The target is a helix-turn-helix domain-containing protein from Prevotella.

Target sequence: MEKTAESKCKMVVRLYKEQKHTIKEIAEIAGVPSVQTVYAILDEYKVPRLRKRNVARSVSISIDTELDAMIAKAKPKNLSKWLCEMAKRGARN

Starting binder sequence: SMVTATVRFAGGGVLRIILRRIGRDVWRVTIRDQDDRVLAVTDERFPPSRADEVARNTARDIADELRRMAQ

Computed backbone of the complex, before any changes:
Amino acid sequence: MEKTAESKCKMVVRLYKEQKHTIKEIAEIAGVPSVQTVYAILDEYKVPRLRKRNVARSVSISIDTELDAMIAKAKPKNLSKWLCEMAKRGARN
Amino acid sequence: SMVTATVRFAGGGVLRIILRRIGRDVWRVTIRDQDDRVLAVTDERFPPSRADEVARNTARDIADELRRMAQ
Repeated sequence: MEKTAESKCKMVVRLYKEQKHTIKEIAEIAGVPSVQTVYAILDEYKVPRLRKRNVARSVSISIDTELDAMIAKAKPKNLSKWLCEMAKRGARN
Repeated sequence: SMVTATVRFAGGGVLRIILRRIGRDVWRVTIRDQDDRVLAVTDERFPPSRADEVARNTARDIADELRRMAQ
């Protein structure tokens, strides 16, 4: 296997962190020969494997408590208004 | 154009945050549960380059606030 140029390695890392491309697409864009090369580069550069990557620009957060139980404890007078405030906060930051 | 983020709870509960572009810098943010019921809708203004960030931040803020309340 031909040594992978540093510029290609940096491109692989950048594309991976952007989470907009599949591993195969990253290999094609960066010009490396295989998916295995992409993973080898990530390992060499100590880039942690992201949990299941979602090209549709999705993030997943897990909470150990049931949703109904958390809402019951939170006791929002208006759940919809509370959720809208969270979205407004997310948009501001 | 559409961007999503998901908060998953024990027992199969879900809050799905869906950003749908409805104007140049205007986005309809919809939050649905595991049964696809619409829990909240609000229109927010931000550039398209921030859409992934906004979805992520909204999901994180919801998760963080609910964790605080559950203690």

All structures and binding effects described here come from computation, not from measurement.

## Helix position 53

E53, on the binder's helix, has no stable contact with the target. What does reversing its charge with E53→K do?

Predicted binding is unchanged. The lysine hydrogen-bonds to the backbone of target N93, but binder N57 and D61 lose their contacts with target G90 and R89, perhaps cancelling the gain. The starting design remains the current lead.

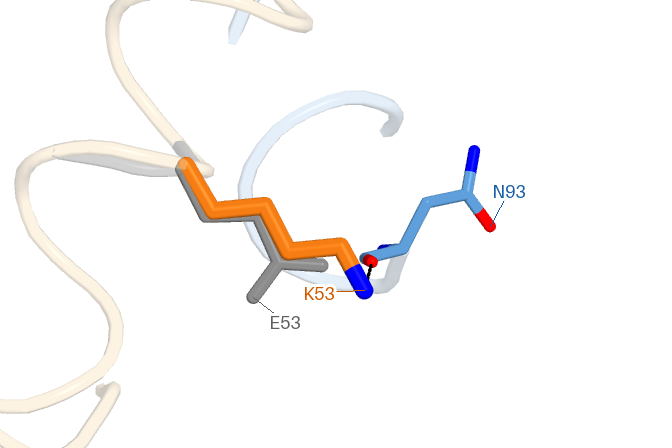
E53→K near target N93, with the old binder overlaid on the new pose, the old side chain gray, the new one orange and target residues blue. Throughout, dashed lines are the polar contacts of just the one model drawn; the text counts only contacts that most of the models share.

## Positions 15, 50 and 57

The binder's L15, on strand 2, rests against target L67. On its helix, R50 hydrogen-bonds to the backbone of target A91 and N57 touches target G90. How does L15→F + R50→V + N57→T fare?

It is predicted to diminish binding sharply, and the binder cannot be placed reliably. Valine cannot make arginine's side-chain hydrogen bond, and phenylalanine may crowd its site, but the edits cannot be judged separately.

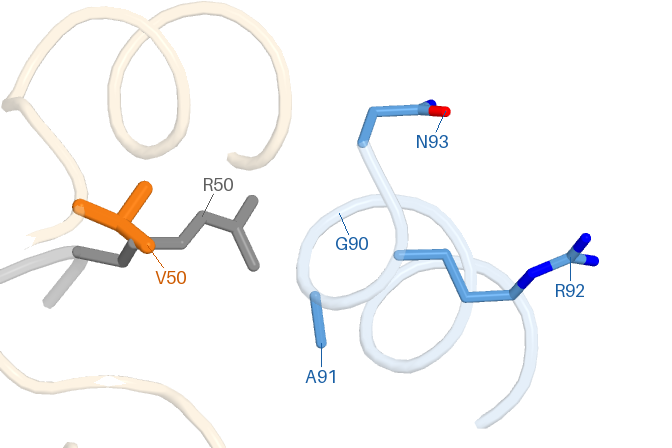
R50→V, overlaid on the earlier pose, beside target G90 through N93.

## Positions 3, 14 and 61

The binder's strand residues V3 and V14 only graze target R57 and L67, respectively, while its helical D61 lies against target R89. What follows from V3→A + V14→A + D61→P?

The combination is predicted to be neutral and is not kept. The alanines retain the same faint contacts, and the proline brushes target M86. Proline usually strains a helix, and the contacts do not explain why it passes here.

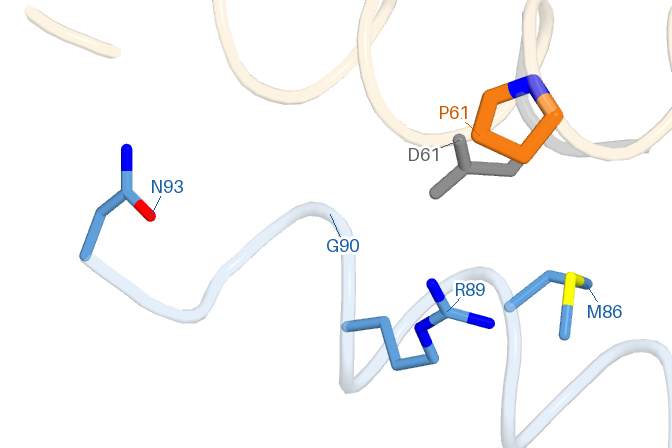
D61→P with target M86, R89, G90 and N93.

## Strand position 41

V41, on the binder's strand 4, is just within reach of target C84. Does the slightly larger side chain of V41→I matter?

Predicted binding stays level, so valine remains. Isoleucine is equally marginal to target C84, suggesting that the added carbon has nothing to fill.

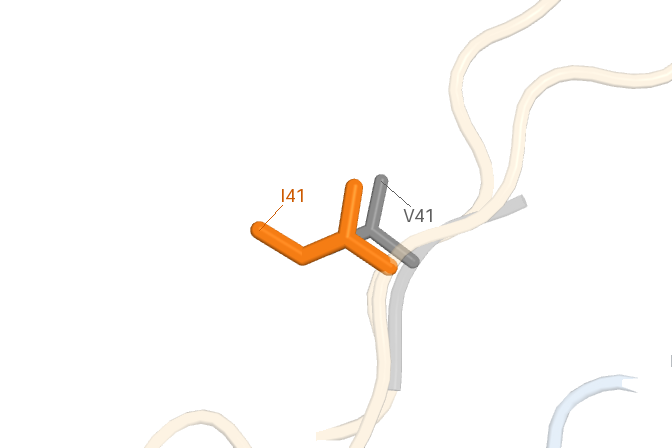
V41→I, with no target residue near enough to draw.

## Helix position 65

The binder's E65 leans on target W82. What happens when E65→D shortens this acidic side chain?

The edit is predicted to be tolerated, without displacing the current lead. Aspartate leaves target W82, meets M86 and forms a salt bridge with R89, apparently an even exchange.

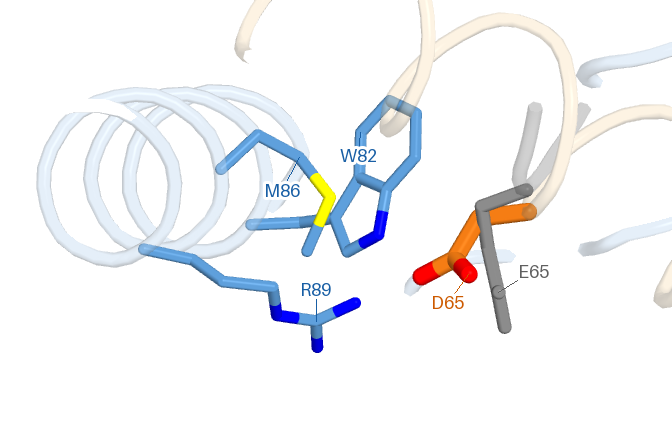
E65→D among target W82, M86 and R89.

## Loop position 46

F46, in the loop before the binder's helix, touches target A91. How does the design respond to F46→L?

Predicted binding is unchanged, and the edit is dropped. Leucine makes no lasting target contact and binder D61 leaves target R89, while binder T42 gains a hydrogen bond to target K88. The ring's contact seems dispensable.

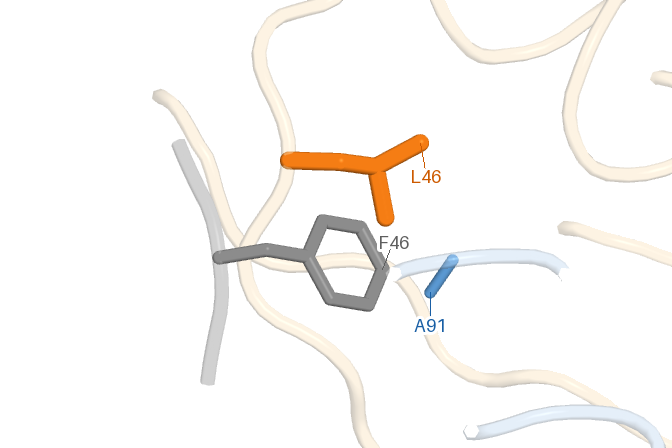
F46→L beside target A91.

## Strand position 42

The binder's T42, on strand 4, sits against target C84. What does an aromatic ring do here, in T42→F?

It is expected to hurt, and the modelled arrangement becomes uncertain. Phenylalanine is probably too large for the space between this strand and the target's helix.

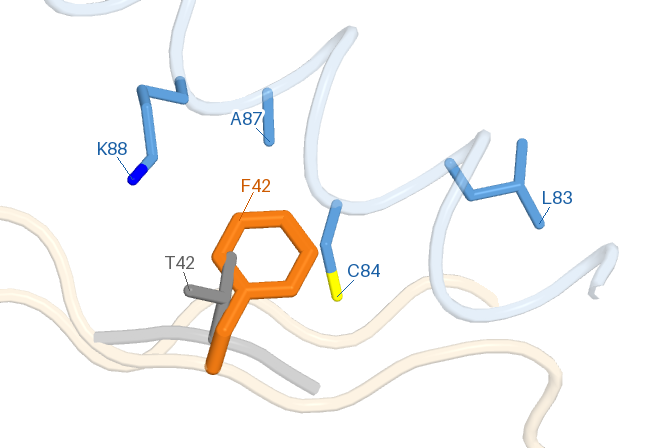
T42→F, overlaid on the earlier pose, near target L83, C84, A87 and K88.

## Positions 3, 40 and 50

Binder V3 skims target R57, binder A40 on strand 4 nestles against target S80 and L83, and binder R50 bonds to the target's A91 backbone. What comes of V3→M + A40→Q + R50→L?

The set is predicted to be severely damaging, with no dependable model of the complex. Glutamine may not fit alanine's space, and arginine's hydrogen bond is again removed. Either could contribute, though neither is isolated.

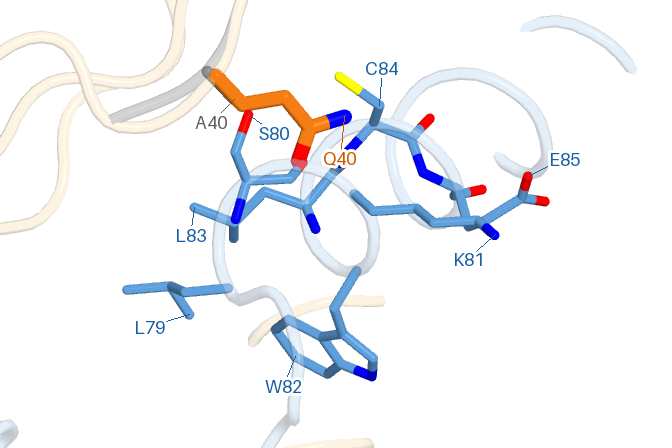
A40→Q, overlaid on the earlier pose, against target L79 through E85.

## Helix position 67

The binder's R67 hydrogen-bonds to the backbone of target S62. How does the nonpolar replacement R67→I compare?

It is predicted to be neutral, so arginine stays. Isoleucine contacts target M70, and binder E65 picks up target M86. These contacts plausibly offset the missing hydrogen bond.

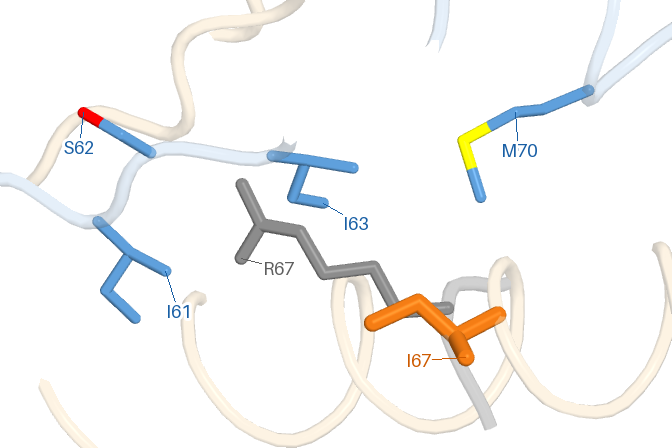
R67→I with target I61, S62, I63 and M70.

## Positions 65, 66 and 70

Near the end of the binder's helix, E65 touches target W82, L66 touches target M70 and W82, and A70 touches target M70. What is the effect of E65→D + L66→R + A70→R?

Predicted binding is reduced, and the binder's placement is in doubt. Since E65→D alone is tolerated, suspicion falls on one or both arginines, which bring long, charged side chains to a hydrophobic patch.

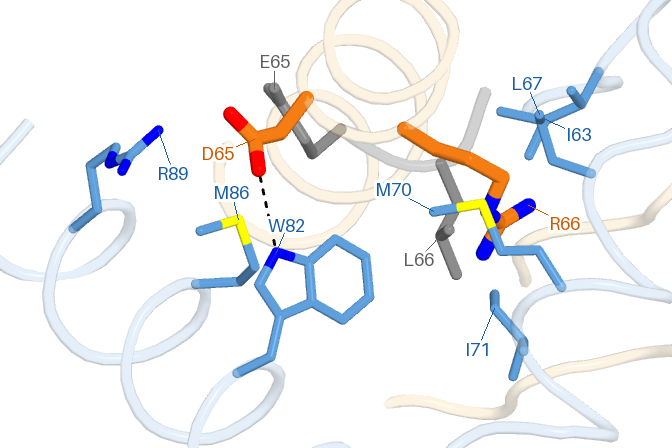
L66→R and E65→D near target I63, L67, M70, I71, W82, M86 and R89.

## Strand position 9

F9, on the binder's strand 1, lies among target I63, E66, L67 and M70. What does adding a hydroxyl with F9→Y change?

The edit is predicted to be beneficial, and this design becomes the current lead. Tyrosine keeps those neighbours and adds target T65. Binder E65 and L66 gain target M86 and I71, although some other contacts disappear, including binder R67's hydrogen bond. The ring likely preserves the hydrophobic fit while the hydroxyl extends its reach.

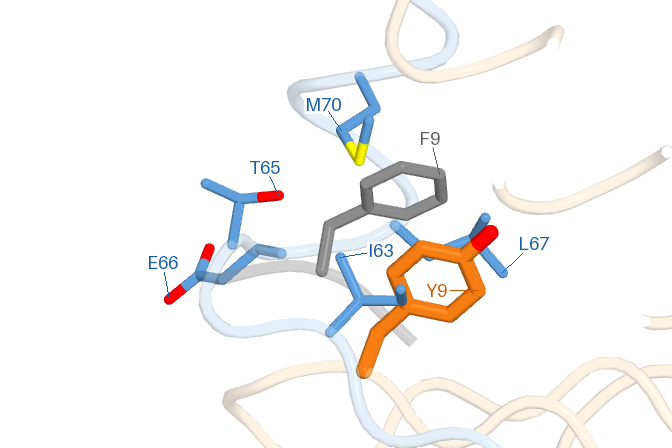
F9→Y surrounded by target I63, T65, E66, L67 and M70.

## Positions 14, 39 and 40

Binder V14 lightly touches target L67. Binder L39 and A40 both meet target L83, with L39's backbone hydrogen-bonding to target S80 and A40 also resting on that serine. Where does V14→M + L39→A + A40→Y leave the design?

Predicted binding is greatly reduced, and no trustworthy placement emerges. Shrinking leucine while enlarging its neighbour may spoil the fit around target L83, but the individual effects are unknown.

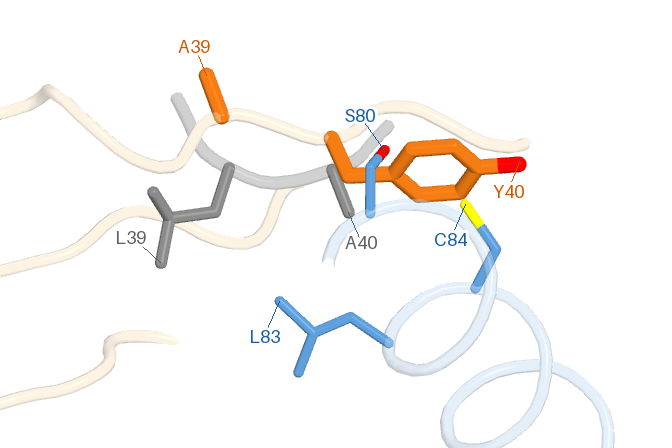
A40→Y and L39→A, overlaid on the earlier pose, beside target S80, L83 and C84.

## Positions 14, 16 and 61

On the binder's strand 2, V14 grazes target L67 and R16 has no regular partner. In the current lead, helical D61 only brushes target M86, R89 and G90. What does V14→Y + R16→Q + D61→L bring?

It is predicted to boost binding, and all three edits join the current lead. Tyrosine lies against target H21 and I29, glutamine hydrogen-bonds to the target's K20 backbone, and leucine settles against target R89. Binder R8 and R32 also reach target E28 and K20. Engaging this additional target surface may explain the gain, though no single edit can be credited.

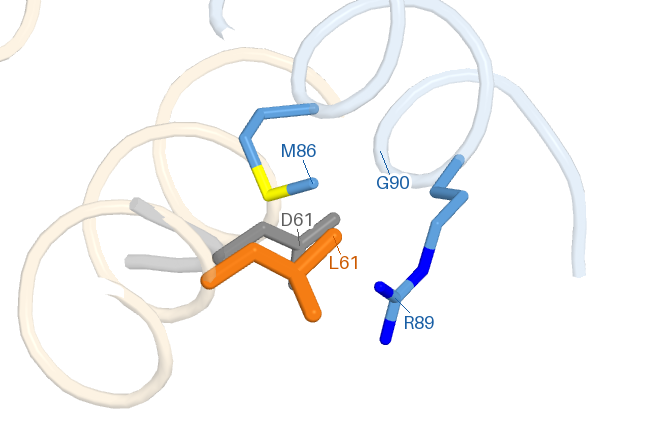
D61→L with target M86, R89 and G90.

## Strand position 6

The binder's T6 hydrogen-bonds to target E25, while its backbone pairs with target V59 and I61. How does T6→I turn out?

Predicted binding is improved, making this the current lead. Isoleucine gives up the bond to target E25, keeps the backbone pairing and rests on target S60. Binder T4 gains backbone hydrogen bonds with target A56 and S58. Isoleucine favors strands, so it may steady this longer pairing.

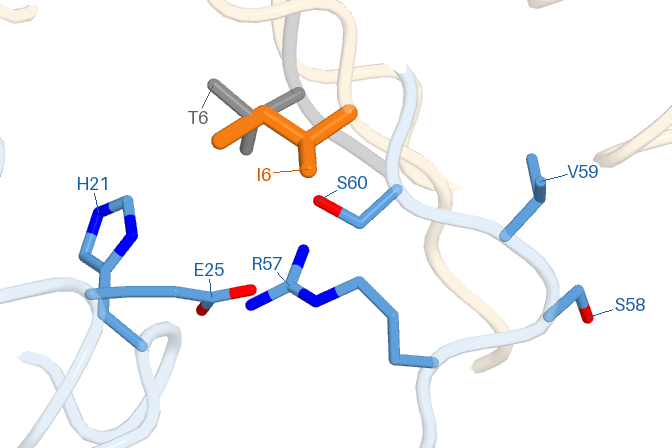
T6→I near target H21, E25 and R57 through S60.

## Positions 8, 32 and 40

Binder R8 forms a salt bridge with target E28 and hydrogen bonds with target S60 and S62. Binder R32, on strand 3, pairs with target E18 but sits near the like-charged target K20. Binder A40 touches target S80 and L83. What results from R8→E + R32→L + A40→P?

The combination is predicted to be deleterious. Glutamate keeps only the backbone bonds to target I61 and I63, leucine contacts target L50, and proline touches target L83 and C84. Binder Q16 also loses its hydrogen bond. The vanished salt bridges are a plausible cause, as is proline in a strand.

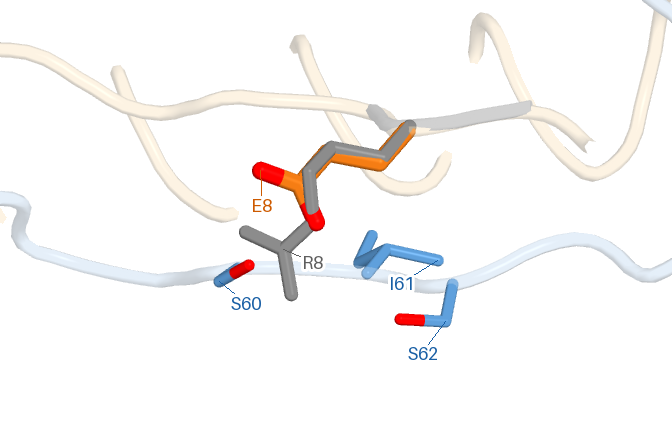
R8→E beside target S60, I61 and S62, with the old binder overlaid on the new pose.

## Strand position 39

Binder L39 rests on target L83 and bonds through its backbone to target S80. How does the larger hydrophobic residue in L39→F do?

It is expected to hurt badly. Phenylalanine keeps both interactions and adds target L79, but binder V7, A40 and M69 lose contact with target I61, S80 and P76, respectively. The ring may wedge the surfaces apart, so a local gain costs fit elsewhere.

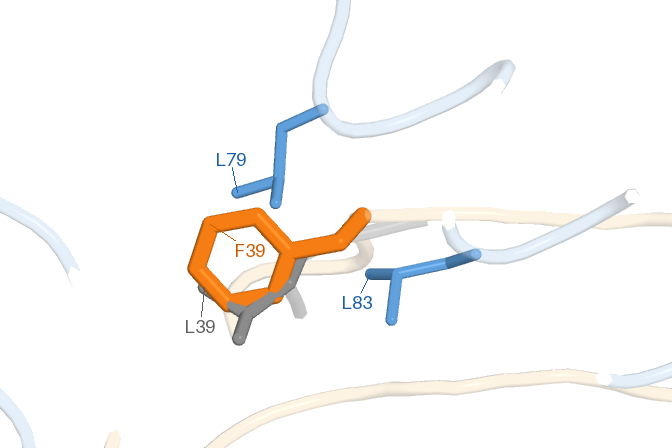
L39→F against target L79 and L83.

## Helix position 49

S49, at the start of the binder's helix, has no consistent target contact. Does the longer, charged side chain of S49→R make a difference?

Predicted binding is unchanged, and serine stays. Binder Q16 gains a contact with target K20, but the arginine itself finds no partner, which probably explains the lack of effect.

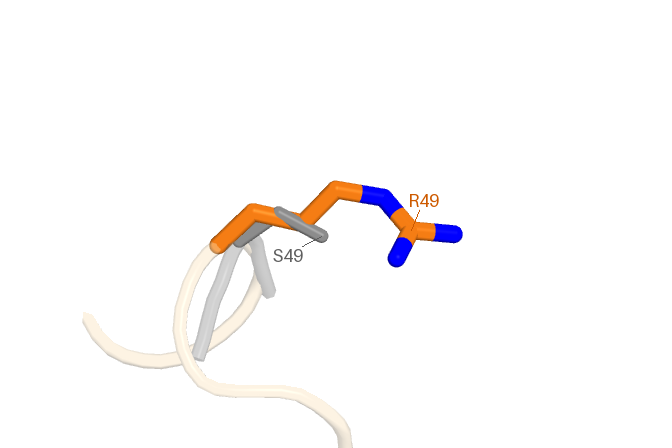
S49→R, with no target residue within drawing range.

## Strand position 45

R45, on the binder's strand 4, makes no sustained contact with the target. What does R45→T do?

It is predicted to be neutral and is not adopted. Threonine likewise stays clear of the target, so this position seems to matter little to the interface.

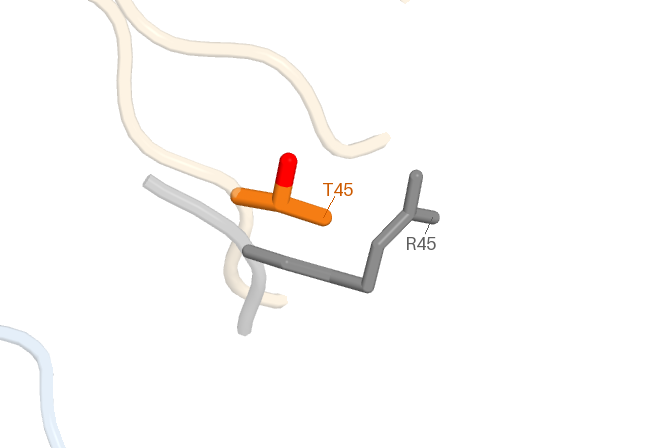
R45→T, with no target residue close enough to show.

## What the predictions favor

The best design carries T6→I + F9→Y + V14→Y + R16→Q + D61→L. Its predicted binding is greatly improved over the start, and its interface is modelled with confidence.

Final binder sequence: SMVTAIVRYAGGGYLQIILRRIGRDVWRVTIRDQDDRVLAVTDERFPPSRADEVARNTARLIADELRRMAQ

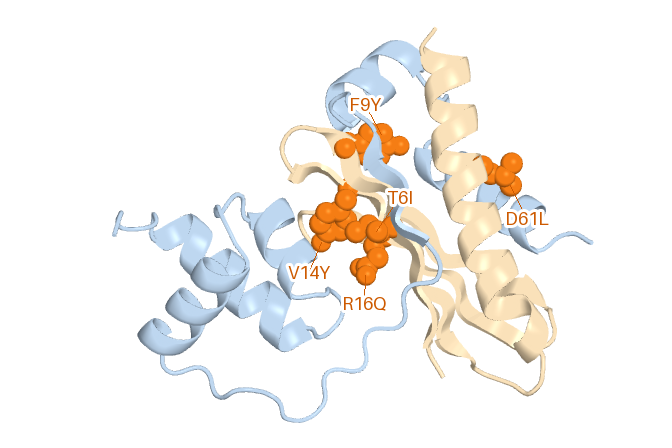
The final complex, with the target pale blue, the binder pale orange and side chains that differ from the start as orange spheres.

The predictions favor a binder whose first strand pairs with the target backbone from A56 to T65. That strand does well with isoleucine at 6 and tyrosine at 9, the ring lying by target I63, L67 and M70. Binder Y14, Q16 and L61 are favored as a group, reaching target H21, I29, K20 and R89. Arginines at binder 8 and 32 complement target E28 and E18, and binder R50 bonds to the backbone near the target's end, though these are only tested alongside other edits.

Around target W82, L83 and C84, the predictions favor close fit over bulk: leucine at binder 39, small residues at 40 and 42, and nonpolar residues at 62 and 66. They argue against phenylalanine at binder 39 or 42 and, less certainly, against enlarging A40 or placing arginines at 66 and 70 beside target M70. The edits tried at peripheral binder positions 41, 45, 46, 49 and 53 offer no predicted gain.